# A minibinder against an H-NS family protein from Paraburkholderia

The starting design is a 68-residue minibinder whose N-terminal loop and three helices sit around a mostly helical stretch of the target, an H-NS histone family protein from Paraburkholderia. All structures and binding changes here come from a computational model; none is measured.

Target sequence: MAASMSKPTFKELKAQLDALNQRIEAQRAHELAEAIATCKEIIELFGLNAFDLGLIRTQQVPPRRAAPPTFRSHVPTSPAPARFRNPATGETWSGRGRPPDWIAVAEDRDDYLIA

Starting design: SPPYYANGNLLGLSDEQLIDALSEVFSSPEKVEGMRRAIVRRSGSPEIADRMVERVRRPVAKARAEAA

The predicted pose of the binder on its target:
Amino acid sequence: MAASMSKPTFKELKAQLDALNQRIEAQRAHELAEAIATCKEIIELFGLNAFDLGLIRTQQVPPRRAAPPTFRSHVPTSPAPARFRNPATGETWSGRGRPPDWIAVAEDRDDYLIA
Amino acid sequence: SPPYYANGNLLGLSDEQLIDALSEVFSSPEKVEGMRRAIVRRSGSPEIADRMVERVRRPVAKARAEAA
């Protein structure tokens, strides 16, 4: 509904523009926050990590039998390196996947950390 | 170049870092396929994975345009 005979003043037009700009910036901030929240929700829901997405190179533990000598396998390679060791049993854990019971009950897992 | 905090945790990134990382994913078909495969592994459904990849693609594209 426009007032066909009433023209806004310069100050009224400027005030309307400023108000609209403020609303645009608020809407932009809201839509950006929603976009980021959607991405985080999906990442959390499916447990996506940087390794799955190829953003970080995985630690290379080539399969012993799946990699023919073309990969210069004459250089010794070890399985996933152990990060923790239970000194009472000698059992080790790489720090990946489900922690063993002796890690799960530890007050401070750094006590088992291999240097 | 600095790693995205080598523990692999995407939820620990700042909003700007997260959008940059996801933009890199969508600039590479190989990385998009990695995302899709990860969702298939965790959902059991290629259809869910296709939908979720697209649901991330749209907000990432929008956030890139707003960050420009």

The target offers a helix running through Arg28 to Phe46, then a turn, a short helix and a loop carrying Leu55. The binder's third helix follows the long target helix, with Met52 and Val56 against target Ile42. Its N-terminal loop and first helix cover target Ile36, Cys39, Lys40 and Ile43, while its second helix meets target Phe46, Leu48, Asp52 and Leu53. Each mutant is made from, and compared with, the parent sequence, meaning the best design so far.

1. V56W is predicted to destabilize the complex severely. Binder Val56, in the third helix, rests against target Ile42, and with tryptophan there the binder can no longer be placed reliably on the target. There are thus no new contacts to interpret, though an indole is plausibly too bulky for a site that suits valine. The edit is dropped.

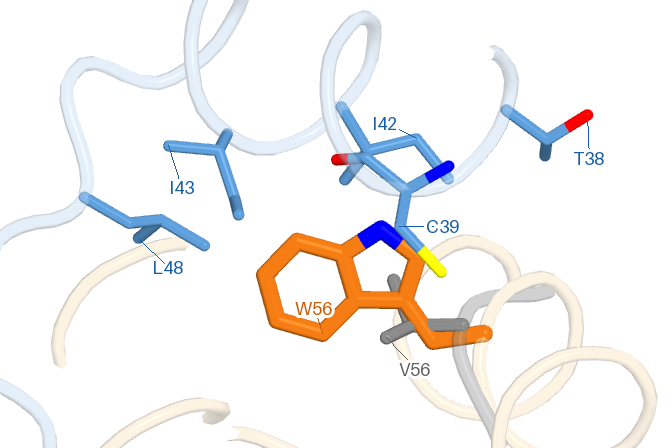
V56W beside target Thr38, Cys39, Ile42, Ile43 and Leu48, with the old side chain gray, the new one orange and target residues blue. Dashes in these pictures mark polar contacts in a single prediction; the description keeps to bonds found in a majority of the models.

2. K31L leaves predicted affinity about the same. Lys31, in the binder's second helix, lies along target Leu53, Gly54 and Leu55, whereas the shorter leucine reaches only Gly54. The lysine's extra reach seems to count for little, but with nothing gained, it stays.

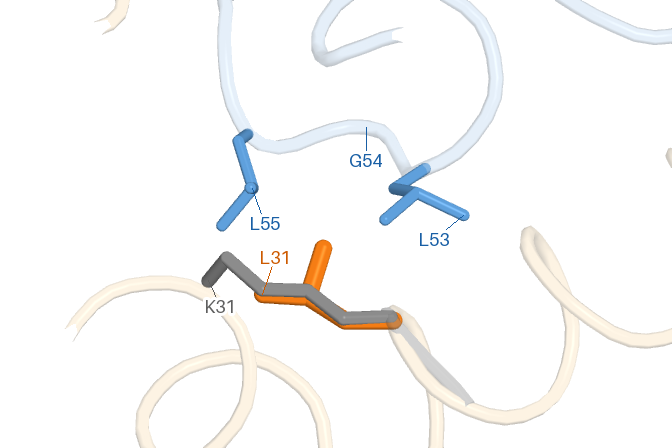
K31L next to target Leu53, Gly54 and Leu55.

3. A67M is predicted to strengthen binding. Ala67, at the end of the binder's third helix, has no consistent partner, while methionine reaches target Leu32. A long, flexible, nonpolar side chain suits a leucine neighbor, and it probably extends the buried surface along the target helix. This mutant becomes the parent sequence.

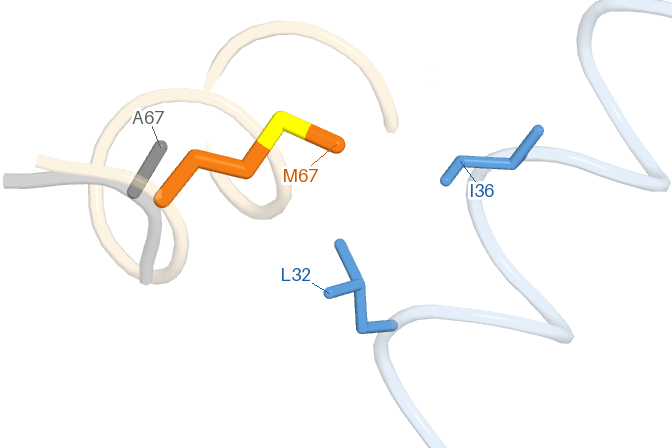
A67M with target Leu32 and Ile36.

4. With A21I, predicted binding is weaker. Ala21 in the binder's first helix only grazes target Leu55, and isoleucine settles against it. However, binder Glu24 loses that same leucine, binder Leu10 loses target Leu53, and binder Lys31 loses target Gly54. The branched side chain may push this part of the target away from its other partners. Alanine is retained.

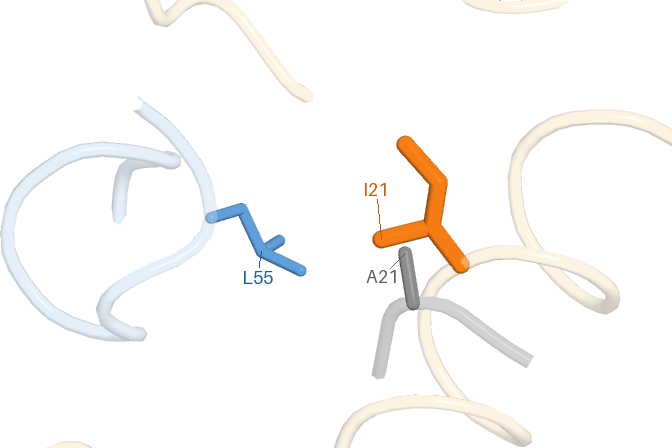
A21I and target Leu55.

5. G8I makes no appreciable difference to predicted binding. This binder loop position hydrogen-bonds to target Ala50, backbone to backbone, and isoleucine preserves the bond, which needs no side-chain atoms. Binder Tyr5 comes away from target Ala50 at no evident net cost. The edit is not kept.

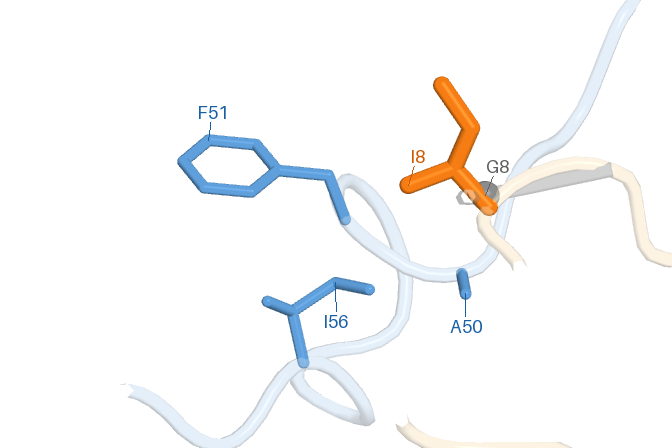
G8I near target Ala50, Phe51 and Ile56.

6. The double mutant R42K, V60W ranks far worse. Arg42, in the binder's second helix, hydrogen-bonds to the backbone of target Phe46 and forms a salt bridge with target Asp52; lysine merely leans on Phe46. In the third helix, binder Val60 brushes target Cys39, and tryptophan instead skims target Leu32 and Ala35. Contacts elsewhere come and go, with the binder Glu66 to target Arg28 salt bridge among the losses. Lysine probably cannot span two partners as a guanidinium group can, but the tryptophan could also be responsible. Both edits are discarded.

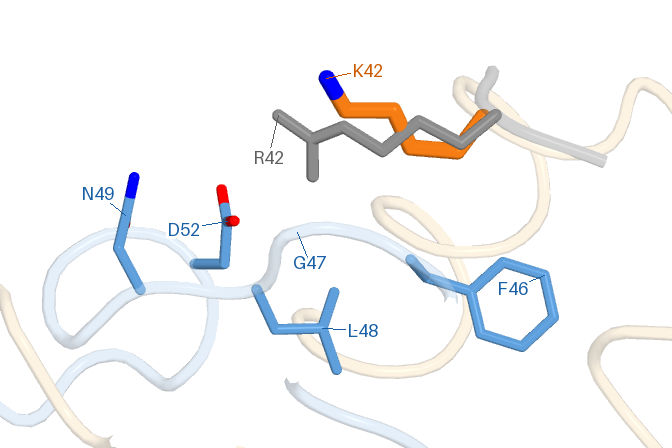
R42K among target Phe46, Gly47, Leu48, Asn49 and Asp52.

7. K31L, now in the parent sequence carrying Met67, ranks about level with it. Leucine again keeps target Gly54 and gives up target Leu53 and Leu55, so the methionine at the binder's far end does not seem to alter this site. Binder Lys31 remains.

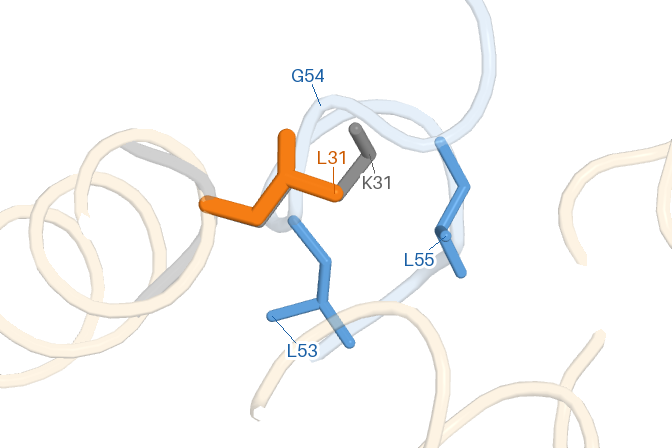
K31L alongside target residues Leu53 through Leu55.

8. Y5Q and A6M together leave predicted affinity essentially unchanged. In the binder's N-terminal loop, Tyr5 lies against target Ala50, Leu55 and Ile56, and glutamine holds none of them. Binder Ala6 lightly touches target Phe51 and Ile56, methionine only Phe51. Binder Tyr4 picks up target Leu55, so one aromatic ring may be standing in for another. Neither edit goes forward.

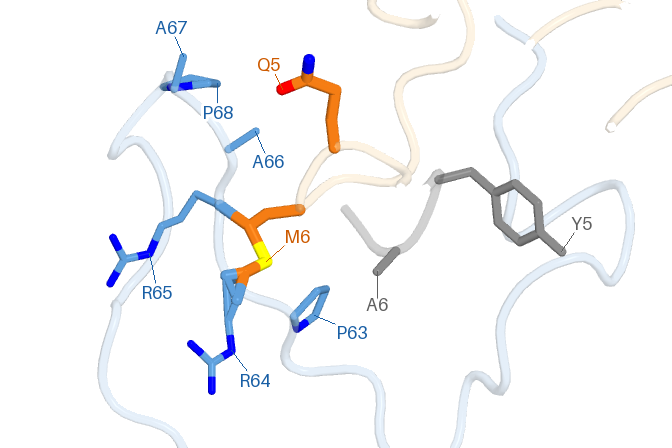
Y5Q and A6M, drawn with target residues Pro63 through Pro68.

9. Combining A6S with A38F is predicted to weaken binding. Serine loses the faint contacts of binder Ala6. In the second helix, phenylalanine keeps binder Ala38's contact with target Asp52 and adds target Leu48, but binder Ile39 loses that leucine, and binder Leu10 and Lys31 both leave target Leu53. Poorer coverage of these leucines may be the cost, although this pair cannot show which edit is responsible. The parent sequence stands.

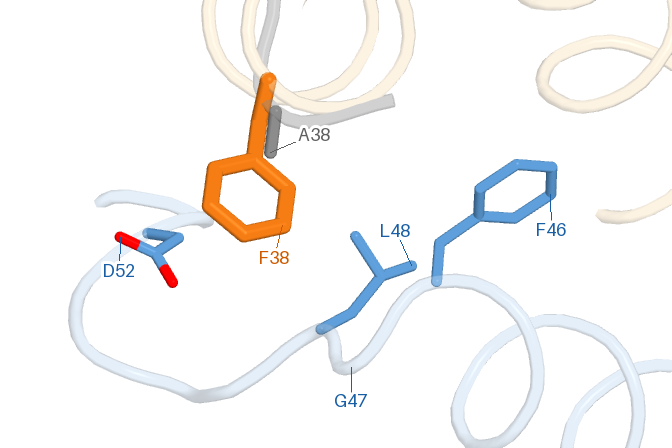
A38F beside target Phe46, Gly47, Leu48 and Asp52.

10. For L18D with L22E, predicted affinity is far lower. Both leucines belong to the binder's first helix, Leu18 facing target Lys40 and Ile43, and Leu22 facing target Cys39 and Ile43. No dependable bound arrangement emerges for the mutant. Burying carboxylates against this largely nonpolar surface is likely to be expensive, even with a lysine nearby, and could also upset the binder's fold. The leucines stay.

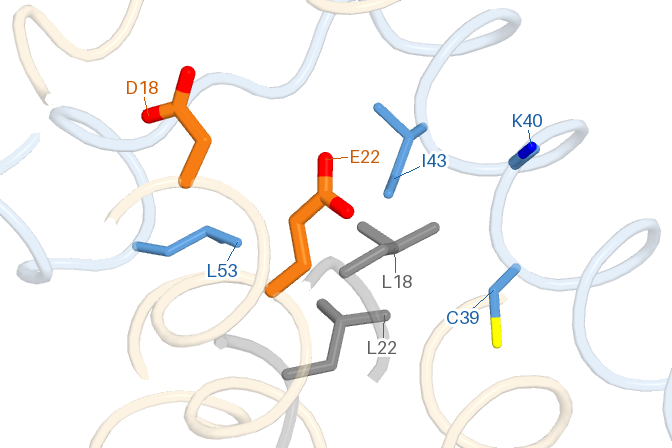
L18D and L22E with target Cys39, Lys40, Ile43 and Leu53.

11. E33H is predicted neither to stabilize nor to destabilize the complex. Neither glutamate nor histidine at this position in the binder's second helix makes a lasting contact with the target, which fits the lack of effect. The edit is set aside.

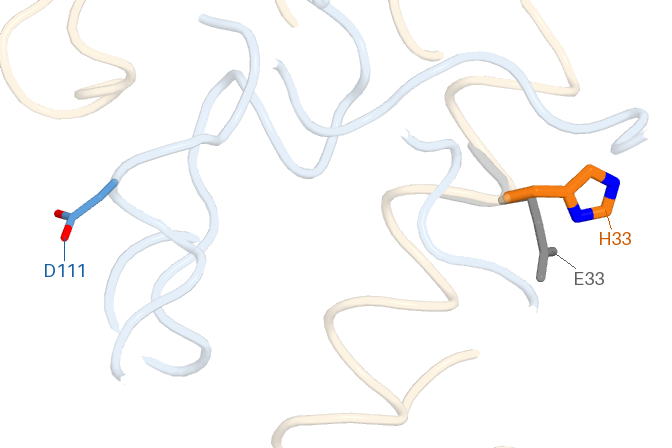
E33H, drawn with target Asp111.

12. V56W, this time alongside binder Met67, ranks worse than the parent sequence. Here the complex can be modelled, and tryptophan spreads from valine's partner, target Ile42, onto target Cys39, Ile43 and Leu48. Meanwhile binder Leu22 loses target Ile43. As in the first mutant, crowding is a reasonable reading: a ring can touch more residues and still fit less well. Valine is kept.

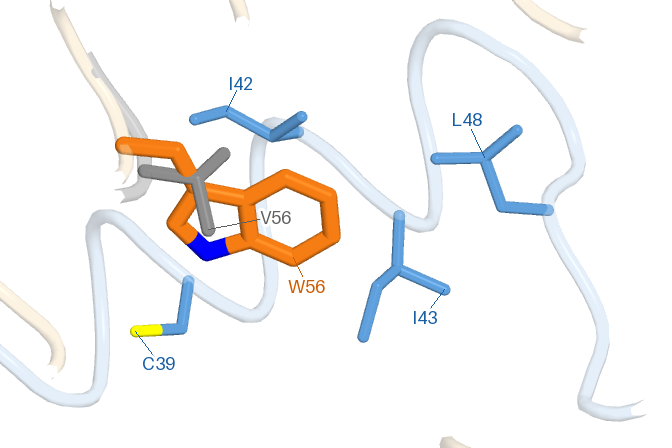
V56W among target Cys39, Ile42, Ile43 and Leu48.

13. Predicted binding holds steady with E66Q. Glu66, late in the binder's third helix, lies against target Arg28 and forms a salt bridge to it; glutamine keeps the contact without the charge pairing. Such a peripheral bridge may be worth little because water competes for both partners. The parent sequence is unchanged.

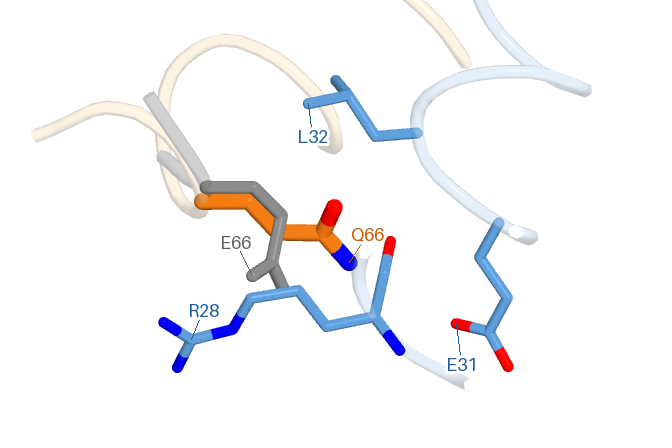
E66Q near target Arg28, Glu31 and Leu32.

14. D15M plus P59A is predicted to stabilize the complex. In the binder's first helix, Asp15 touches target Ile36 and pairs with target Lys40; methionine gives up the salt bridge and covers both Leu32 and Ile36 of the target. In the third helix, alanine meets target Ala35 and Thr38 just as proline does. Binder Ala68 gains a backbone hydrogen bond to target Arg28, while binder Leu22 loses target Ile43. Better nonpolar coverage, a more regular helix without proline, or both could explain the gain. The two edits enter the parent sequence together.

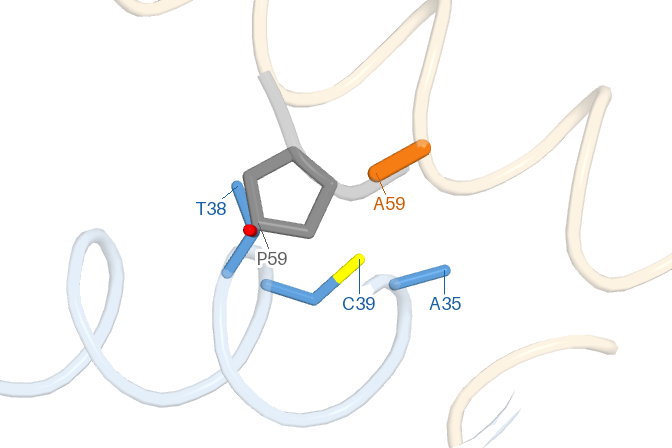
P59A facing target Ala35, Thr38 and Cys39.

15. A38F alone ranks about the same as the new parent sequence. The ring again adds target Leu48 to its contact with target Asp52, while binder Ile39 loses Leu48 and binder Lys31 loses target Leu53. This time binder Met35 gains target Leu48 and binder Arg55 pairs with target Glu41, perhaps balancing the losses. The ninth mutant's decline therefore cannot simply be assigned to phenylalanine, though the backgrounds differ. Alanine stays.

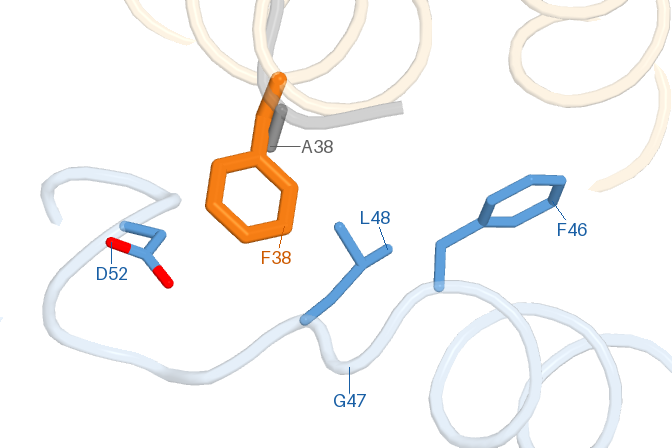
A38F with target Phe46, Gly47, Leu48 and Asp52.

16. E66Y has little effect on predicted affinity. Both side chains lie against target Arg28, Glu31 and Leu32, and the backbone hydrogen bond to Arg28 persists. Tyrosine replaces a like-charge approach to target Glu31 with a hydrogen bond, but the bond to the target Leu32 backbone disappears, as does binder Lys62's salt bridge with Glu31. These changes appear to cancel, and the edit is not adopted.

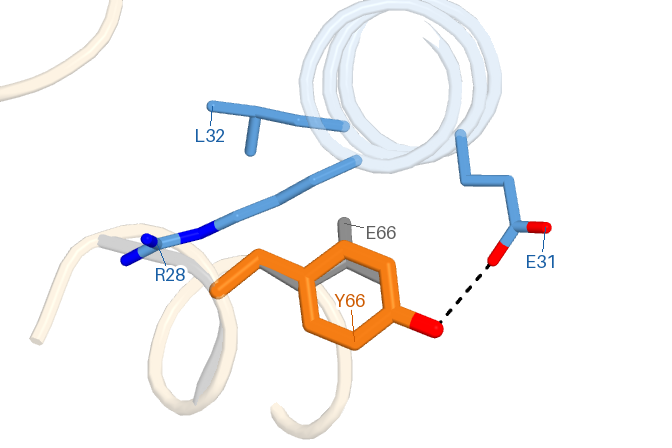
E66Y beside target Arg28, Glu31 and Leu32.

17. With L10F, predicted binding is neither stronger nor weaker. Leu10 in the binder's loop nestles among target Ile43, Asn49, Ala50 and Leu53. Phenylalanine keeps these and adds target Leu55, and binder Leu22 regains target Ile43. The contacts do not explain why this brings no benefit. Leucine is retained.

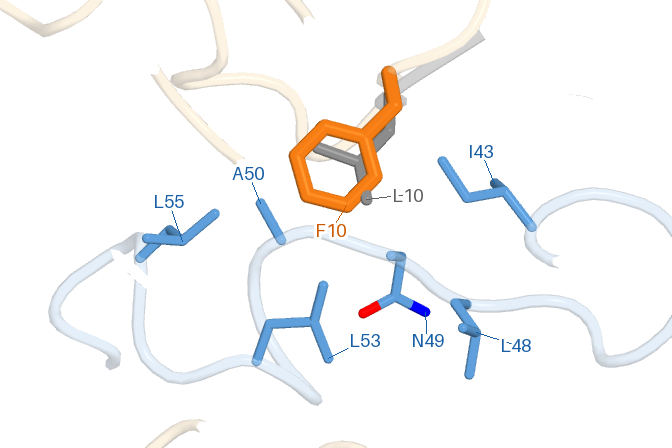
L10F among target Ile43, Leu48, Asn49, Ala50, Leu53 and Leu55.

18. K31L once more ranks on a par with the parent sequence. Leucine holds target Gly54 but not target Leu53 or Leu55, and the distant backbone bond from binder Ala68 to target Arg28 is lost. The edit is thus neutral in each background tried, and it is left out.

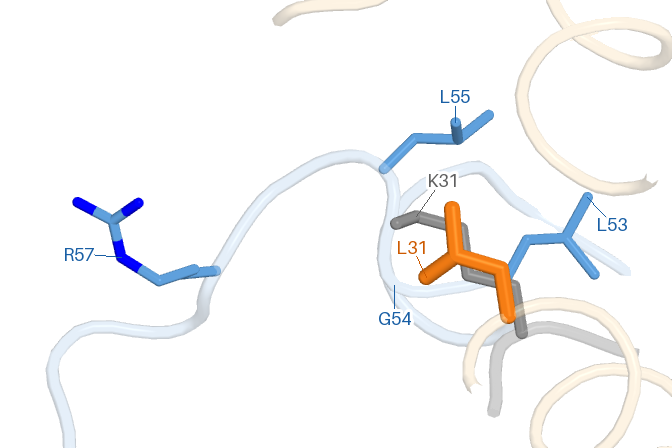
K31L near target Leu53, Gly54, Leu55 and Arg57.

The best design overall is the fourteenth mutant, which carries D15M, P59A and A67M. It ranks far better than the starting design, and its interface is predicted with confidence.

Final design: SPPYYANGNLLGLSMEQLIDALSEVFSSPEKVEGMRRAIVRRSGSPEIADRMVERVRRAVAKARAEMA

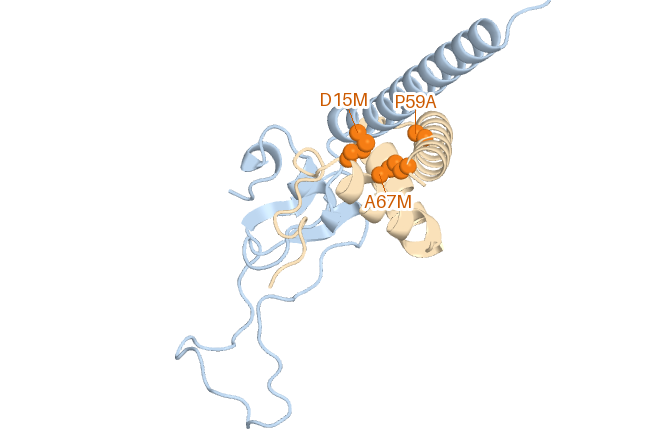
The whole final complex, with the target pale blue, the binder pale orange and the side chains changed by D15M, P59A and A67M as orange spheres.

Against this target, the predictions favor continuous nonpolar coverage from target Leu32 to Leu55. Binder Leu10, Leu11, Leu18, Ile19 and Leu22 cover the face bearing target Ile36, Cys39, Lys40 and Ile43. Binder Ile39, Ile48, Met52 and Val56 enclose target Ile42, Phe46 and Leu48, while binder Val25 and Met35 meet target Leu53. Around target Leu32, long, flexible hydrophobic side chains are favored: binder Met67 helps by itself, and Met15 is favored jointly with the helix-forming Ala59.

Among the binder's polar residues, Arg42 looks the one to preserve, since it links the target's Phe46 and Gly47 backbone to Asp52, although it is never edited alone. The binder's edges are more forgiving, with the substitutions tried at positions 8, 31, 33 and 66 making little predicted difference, and position 10 accepts either leucine or phenylalanine.

The predictions argue against acidic residues at binder positions 18 and 22 together, against the pairs R42K with V60W and A6S with A38F, and against extra bulk at 21 and 56, where alanine and valine rank above isoleucine and tryptophan. A larger side chain appears most useful where it reaches uncovered nonpolar surface on the target without displacing its neighbors.